Designing a minibinder against a hydrogenase expression/formation protein

The target is a hydrogenase expression/formation protein from Rhodocyclales.

Target sequence: MTSPDALENALQRLAQRDGFQRLEASDLPAFAAAPGTAVLLLTDDPVRCPEAWDMVVVLPEALKAVPGLRPAVAAPEASRAIAAGFGITRYPALLVLRGEGAAPGHDYVGALEGMRDWQVLVQSLATLAAAPAGRRPGIGIPVLGAGPSSCH

Starting binder: SPPLRTKEYDLLVNGREYELILEERDDDRRALLRNVRTGKTYEINKDKPPREEDGKRYLELIDVDTGETVVDRRFSPVIAEFLQDFFSGRIRLQ

In silico complex, binder last:
């Protein structure tokens, strides 16, 4: 059995045992708009990014310390699609959203990119759970009209 | 017989698939690491703090069949810290 199969099994356990919702990218709008504050784990291939696997282990336990968050997880392909919309470039990542009653594109609470030590992870989640939602970050806004002046 | 709580996690250690098994009794905690492919089982030595080198954490393993100490294995900092909280009782298996 290969590492990709093992990741898929771990994600299925999250859904079956720890109450995580499994998301495809197309599920995100409805998930974000539902009541409450959501946390979405974005994953990558565990061979290239073993830290994504560690987060699968620790996140359910961290959420016991920060109750009230609606948990979800996306497999690597869905994670890449979702991450692109939020300017997220490092895995694993936690995306925190609160979209109920928000204007379109104003459901973003924050994100944690990359792995943290356990205590920092728990504290960061607690901070984000209390923070307001706002506008989604820009993802590399192009410099229109800046032509080749650097170049000419 | 004493009450026992357990929880199992899928974990990669140095590219190999393990099952991390946490066992909790009222006054004792164990963490076992079982190689999924072979069934070989180690116990994480809770009496040795993680050795830290270049941002990596190394935990001492004990072969449960022989009692021999195995060469330290690298764990991510988040897993090593999580285990320390489990051993100290800051995390409960509920």
């Amino acid at each position: 059995m290969t590492s990709p199969d093992a990741l898929e099994n771990a994600l299925q356990r999250l859904a079956q045992r720890d109450g995580f919702q499994r998301l495809e990218a197309s599920d995100l709008p409805a998930f974000a708009a539902a009541p409450g504050t959501a946390v979405l784990l974005l994953t990558d291939d565990p061979v290239r990014c073993p830290e994504a696997w560690d987060m699968v282990v620790v996140l359910p336990e961290a959420l016991k310390a920060v109750p009230g968050l609606r948990p979800a997880v996306a497999a690597p392909e869905a994670s890449r699609a979702i991450a692109a919309g939020f300017g997220i470039t490092r895995y694993p990542a936690l995306l925190v959203l609160r979209g109920e009653g928000a204007a379109p594109g104003h459901d973003y609470v924050g994100a944690l990119e990359g792995m943290r030590d356990w205590q920092v992870l728990v504290q960061s989640l607690a901070t984000l759970a209390a923070a307001p939602a706002g506008r989604r970050p820009g993802i590399g806004i192009p410099v229109l009209g800046a032509g080749p002046s650097s170049c000419h | 017989s004493p009450p026992l709580r357990t929880k199992e996690y899928d974990l990669l250690v140095n590219g190999r698939e393990y099952e991390l098994i946490l066992e909790e009794r009222d006054d004792d905690r164990r963490a076992l690491l079982r190689n999924v492919r072979t069934g070989k089982t180690y116990e994480i030595n809770k009496d040795k703090p993680p050795r830290e080198e270049d941002g990596k954490r190394y935990l001492e393993l004990i072969d449960v069949d022989t009692g021999e100490t195995v060469v330290d294995r690298r764990f991510s900092p988040v897993i090593a810290e999580f285990l320390q909280d489990f051993f100290s009782g800051r995390i409960r298996l509920q």

All structures and binding outcomes described here are computed, not measured.

What does Tyr9His do in the binder's first strand, where tyrosine lies against target Val57 and Glu61 and hydrogen-bonds to the latter? The variant ranks better than the start and is carried forward. Histidine keeps the same contacts, while binder Phe82 gains target Val57 and binder Val78 loses several partners. The smaller polar ring may fit more comfortably, though the contacts give no clear reason.

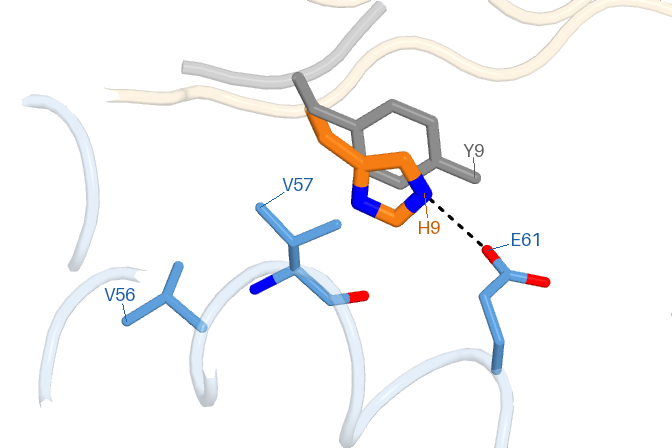
Tyr9His beside target Val57 and Glu61, with the old side chain gray, the new one orange and target residues blue. These views use one predicted model apiece and draw its polar contacts as dashes; the text counts only contacts that most of the models share.

Next door, binder Asp10 touches target Ala10, forms a salt bridge with Arg13 and makes a backbone hydrogen bond to Trp53. How does Asp10Gln fare? It ranks worse than the best design so far. Glutamine retains only packing against Trp53, and binder His9 loses target Glu61. Removing the negative charge opposite Arg13 is a likely cost.

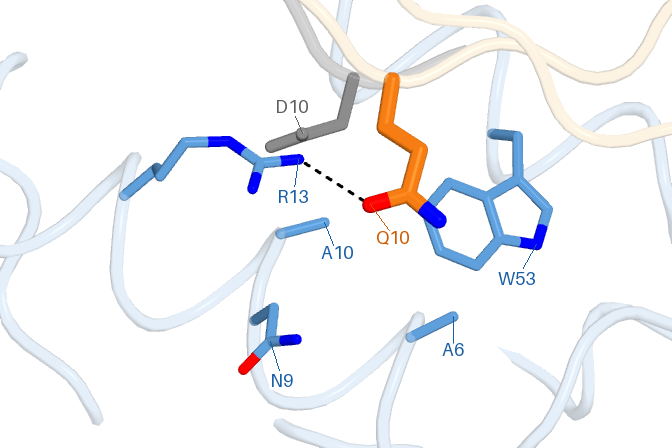
Asp10Gln with target Ala10, Arg13 and Trp53.

In the binder's helix, Glu81 sits against the like-charged target Asp117, and Phe82 nestles among target Val57, Val58, Glu61 and Trp118. What follows from Glu81His + Phe82Tyr? The pair is predicted to diminish binding. His81 still meets Asp117, without the repulsion, but Tyr82 loses Val57, and binder His9 loses its hydrogen bond to Glu61. The added hydroxyl may suit this largely nonpolar patch poorly, although either replacement could be responsible.

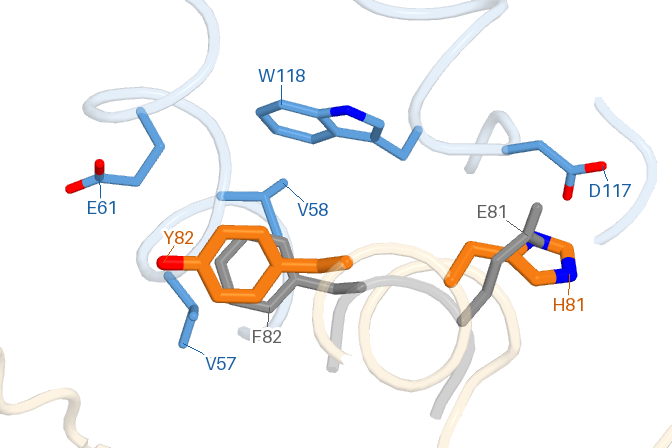
Glu81His + Phe82Tyr among target Val57, Val58, Glu61, Asp117 and Trp118.

What about His9Leu + Asp72Glu, which changes the histidine touching target Val57 and Glu61 along with a binder loop residue that has no lasting partner? This variant ranks far worse. Leu9 keeps Val57 but cannot hydrogen-bond to Glu61 through its side chain, and Glu72 stays unengaged. The lost polar contact is the likelier cause, though it is not tested alone.

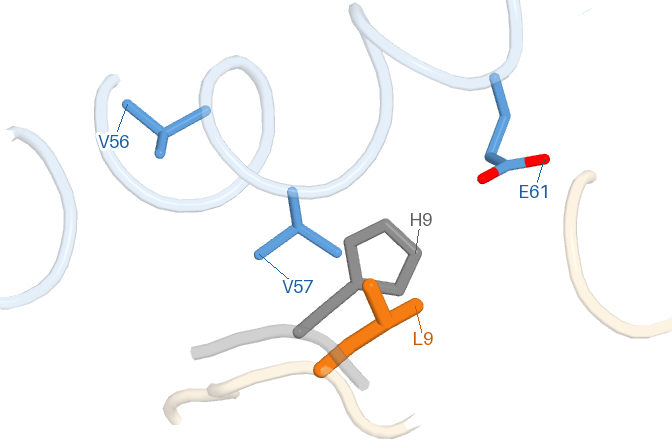
His9Leu next to target Val56, Val57 and Glu61.

Valine generally suits a strand, so what happens with Asp10Val, at the aspartate facing target Ala10, Arg13 and Trp53? Predicted binding diminishes. Valine touches all three and preserves the backbone hydrogen bond, but the salt bridge is gone. Since glutamine and valine share that loss, the charge pairing with Arg13 probably matters in its own right.

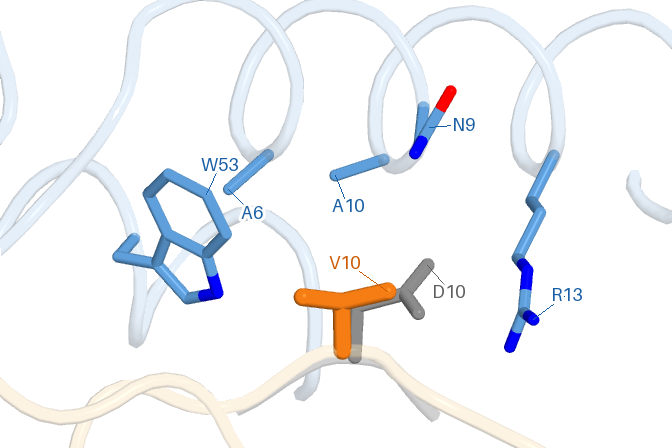
Asp10Val facing target Ala10, Arg13 and Trp53.

Binder Lys7, in the first strand, forms salt bridges with target Asp18 and Glu61 but lies near the positive target Lys64. How does Lys7Phe compare? It ranks far worse, and the binder can no longer be placed reliably on the target. A plausible reading is that a bulky, wholly nonpolar ring has little to offer these charged neighbours.

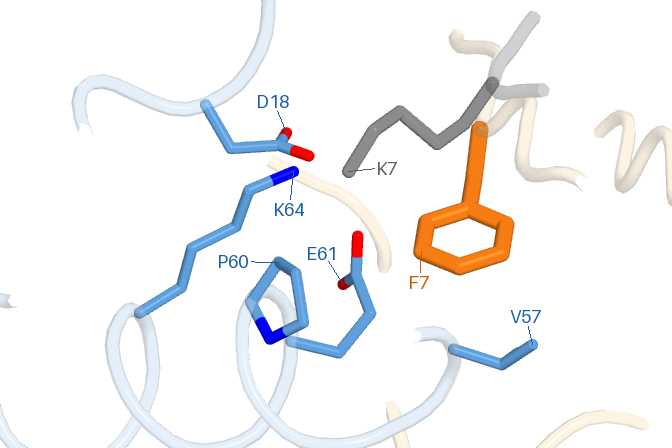
Lys7Phe with target Asp18, Glu61 and Lys64.

And Ile79Asp, where the binder's helix rests an isoleucine on target Asp54 and Val57? This replacement is predicted to diminish binding sharply, and the modelled arrangement is too uncertain to read contacts from. Aspartate probably both strips nonpolar cover from Val57 and brings a repelling charge toward Asp54.

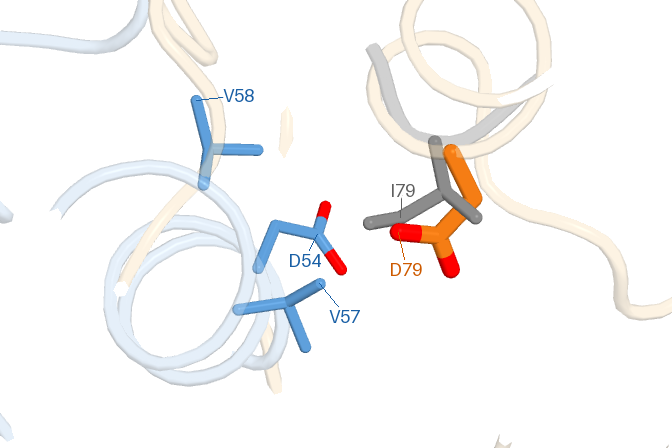
Ile79Asp, laid onto the earlier design's pose, with target Asp54, Val57 and Val58.

His9Arg + Glu19Asp alters the binder histidine that meets target Val57 and Glu61, plus a second-strand glutamate that grazes target Arg17. Where does it rank? Far worse than the best design so far. Arg9 touches target Val57 and Pro60 and forms salt bridges with Asp18 and Glu61, but binder Lys7 loses its own bridge to Asp18, and Asp19 has no stable partner. Arginine may be competing with Lys7, though the shorter acid could also contribute.

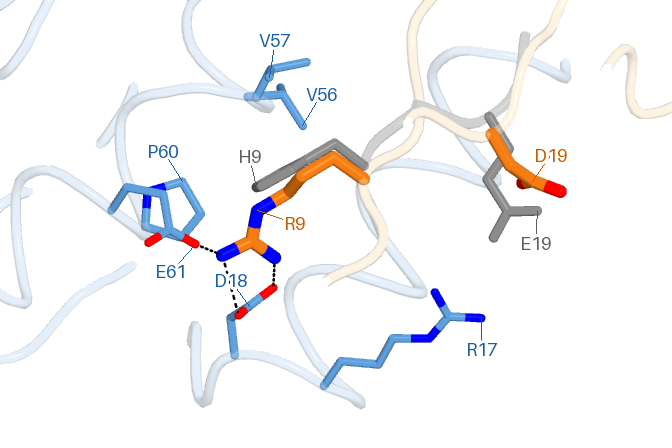
His9Arg + Glu19Asp with target Arg17, Asp18, Val57, Pro60 and Glu61.

Binder Pro2 lies in a loop with no regular target contact, while Asp85 in the helix now only brushes target Trp118 and Gln119. What does Pro2Ser + Asp85Thr bring? It is predicted to boost binding, and both replacements join His9 in the best design so far. Thr85 settles against Trp118, and binder Glu81 gains a hydrogen bond to that residue's backbone. Threonine's methyl group may suit the indole ring better than a carboxylate does. Ser2 finds no partner, but its share cannot be separated out.

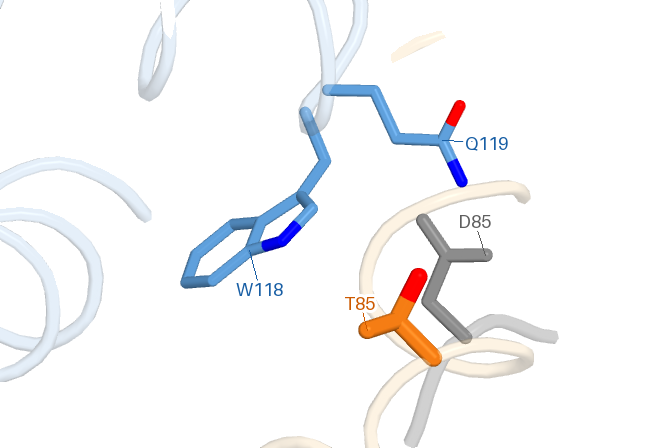
Asp85Thr beside target Trp118 and Gln119.

How does Lys7Arg play out at the lysine bridging target Asp18 and Glu61? The ranking is essentially unchanged, so lysine stays. Arginine makes the same salt bridges and also sits near target Lys64, presumably leaving attraction and repulsion in much the same balance.

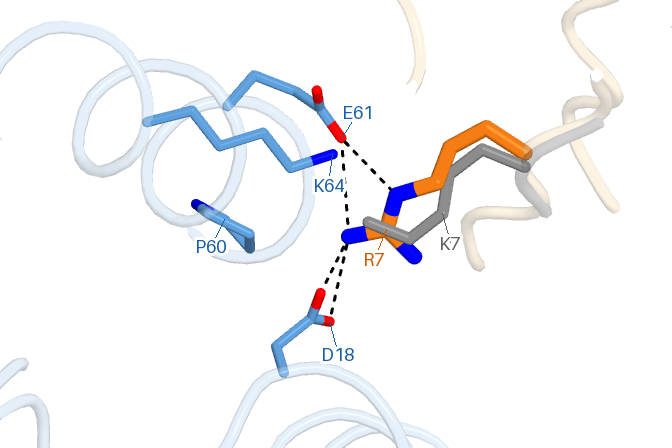
Lys7Arg near target Asp18, Glu61 and Lys64.

Further along that strand, binder Leu12 leans on target Pro50 and Trp53. What is the effect of its isomer, in Leu12Ile? The variant ranks worse. Isoleucine keeps Trp53 but trades Pro50 for target Thr2. Branching closer to the backbone may spoil the fit, which suggests that shape matters here as well as hydrophobicity.

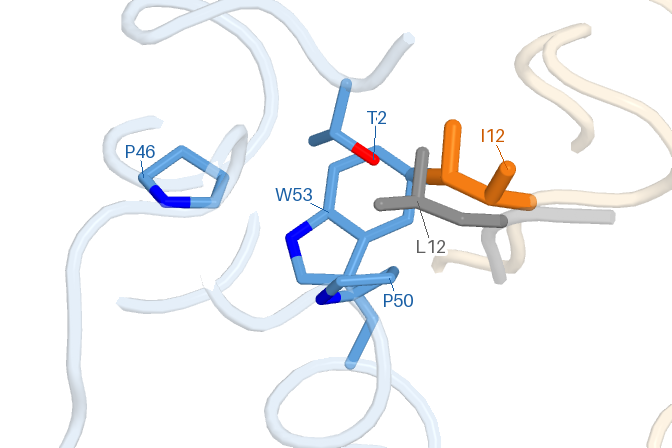
Leu12Ile among target Thr2, Pro50 and Trp53.

What of two binder loop replacements, Arg74Leu + Leu93Gly, when Arg74 has no consistent partner and Leu93 just skims target Lys64? Together they are predicted to diminish binding. Neither new residue holds a target contact. Binder Val78 gains partners, while binder Glu17 and Glu81 lose packing on target Ala6 and Asp117, respectively. These mixed shifts do not clearly explain the result.

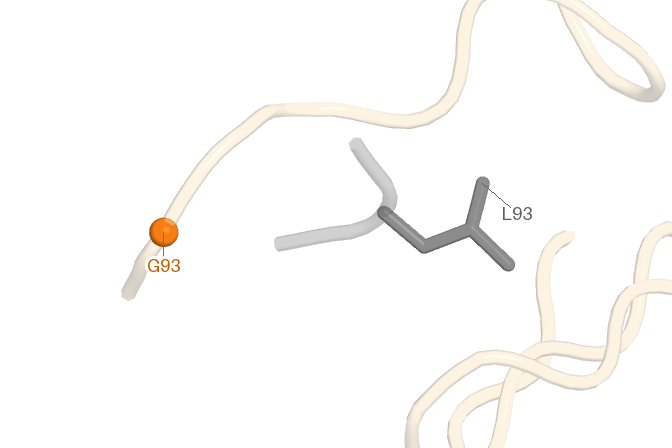
Leu93Gly, with the old binder laid onto the new pose and no target residue near enough to draw.

Phe82Ile exchanges the helix ring lying among target Val57, Val58, Glu61 and Trp118 for a branched nonpolar side chain. How does it rank? Far worse, with no trustworthy placement of the binder. Isoleucine probably lacks the reach and flat face needed to span the patch from the valines to the tryptophan.

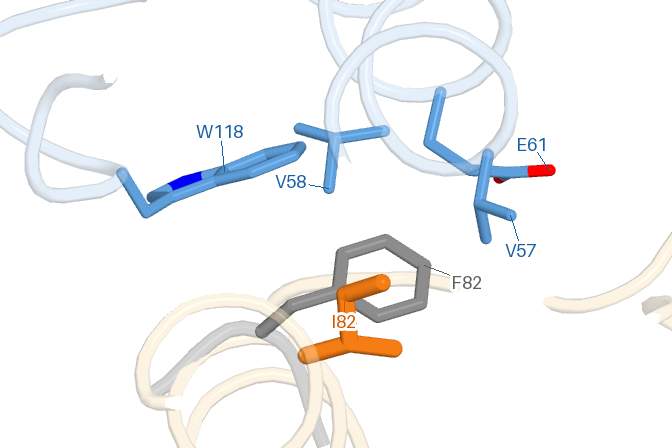
Phe82Ile with target Val57, Val58, Glu61 and Trp118.

Binder Leu20, in the second strand, scarcely reaches target Val57, and Leu93 is similarly marginal at target Lys64. What do larger side chains do in Leu20Phe + Leu93Phe? They are predicted to diminish binding greatly. Phe20 does press against Val57 and Phe93 remains marginal, but binder His9 loses its hold on target Glu61. Extra bulk may displace the first strand, though neither replacement is tested separately.

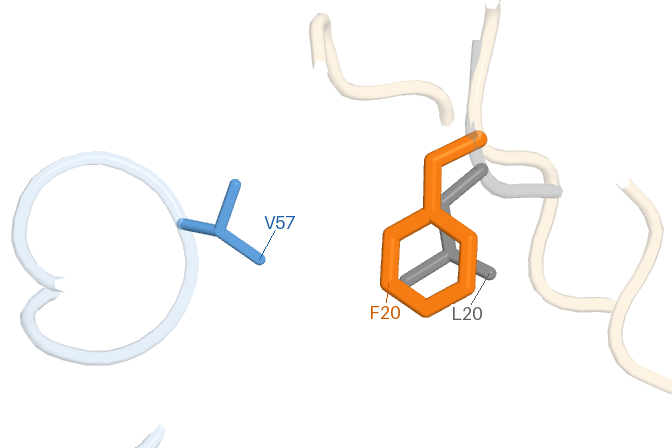
Leu20Phe next to target Val57.

In Leu11Phe + Ile91Tyr, rings replace a first-strand leucine on target Val57 and a loop isoleucine on target Trp118. What is the result? The variant ranks far worse. Phe11 still touches Val57, while Tyr91 leaves Trp118 for target Glu61 and Lys64, hydrogen-bonding to the glutamate. Uncovering the tryptophan may cost more than the new bond returns, and crowding at binder position 11 is also possible.

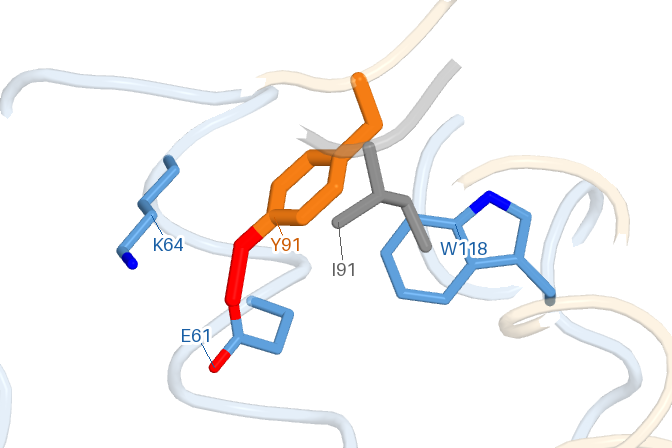
Ile91Tyr with target Glu61, Lys64 and Trp118.

Binder Glu17, in the second strand, hydrogen-bonds to target Ser3 and touches Ala6. What happens in Glu17Asn + Phe82Tyr, which also changes the ring spanning target Val57, Val58, Glu61 and Trp118? Predicted binding diminishes steeply. Asn17 makes only glancing contacts, binder Tyr82 and Leu11 lose Val57, and His9 loses its hydrogen bond to Glu61. Both variants carrying Tyr82 lose that bond, which casts suspicion on the hydroxyl without isolating it. Losing Ser3 may add to the cost.

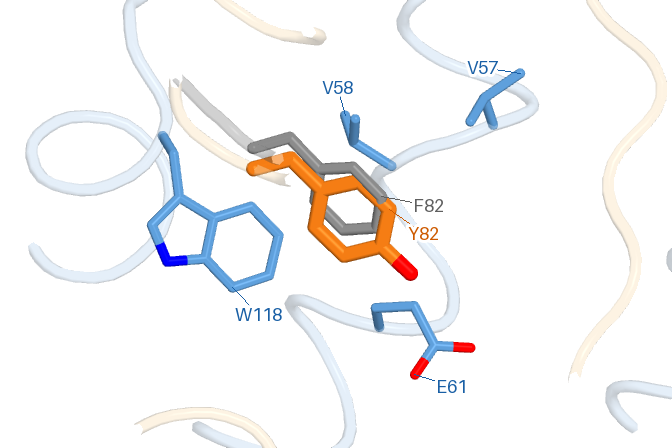
Phe82Tyr among target Val57, Val58, Glu61 and Trp118.

What does Lys7His do, given the lysine's salt bridges to target Asp18 and Glu61 and its closeness to target Lys64? It ranks better and is kept. His7 gives up the bridges, hydrogen-bonds to Glu61 and lies against both Glu61 and Lys64. A mostly neutral, polar ring plausibly avoids the repulsion that lysine and arginine face, while offering a hydrogen bond that phenylalanine cannot.

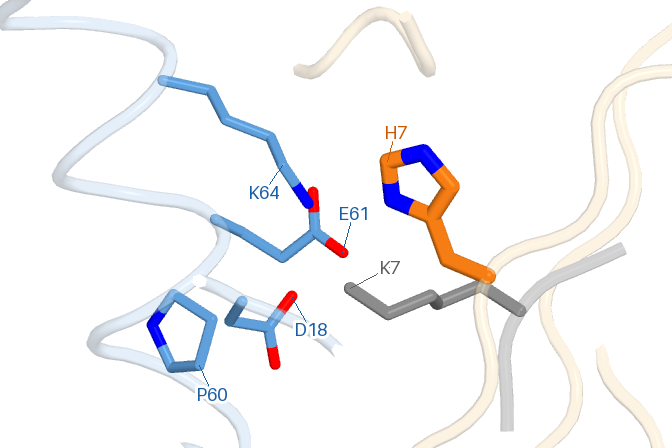
Lys7His beside target Asp18, Glu61 and Lys64.

The best design overall carries Pro2Ser + Lys7His + Tyr9His + Asp85Thr. It ranks far better than the start, and its interface is predicted with confidence.

Final sequence: SSPLRTHEHDLLVNGREYELILEERDDDRRALLRNVRTGKTYEINKDKPPREEDGKRYLELIDVDTGETVVDRRFSPVIAEFLQTFFSGRIRLQ

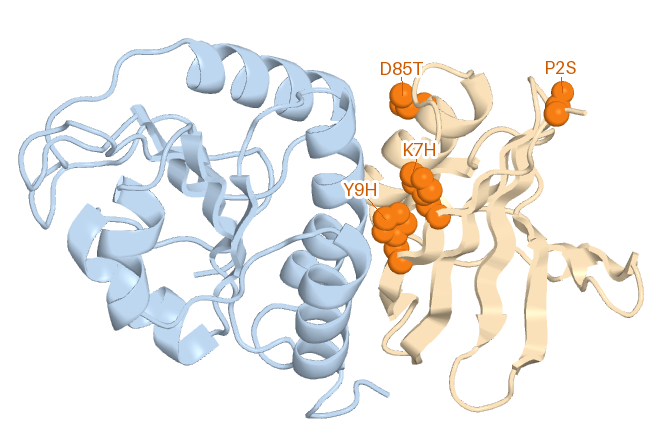
The whole final complex, with the target pale blue, the binder pale orange and side chains that differ from the start as orange spheres.

So what does this target want from a binder? Along the binder's first strand, the predictions favor compact polar rings at positions 7 and 9, where histidines hydrogen-bond to target Glu61, and a negative charge at position 10 opposite target Arg13. They favor keeping leucines at 11 and 12, against target Val57 and Trp53. In the binder's helix, they favor nonpolar Ile79 over target Val57 and the plain aromatic ring of Phe82 reaching from the target's valines to Trp118. That tryptophan is also covered by the binder's small, uncharged Thr85 and by Ile91 in the nearby loop.

The predictions argue against neutralizing binder position 10, putting an acid at 79, a purely nonpolar ring at 7, or isoleucine at 12 or 82. With less certainty, because the replacements come in pairs, they also disfavor leucine or arginine at 9, tyrosine at 82, and bulky rings at 11, 20 and 91. Several of those variants gain a contact while losing an established one, so a new interaction is best judged together with what it displaces.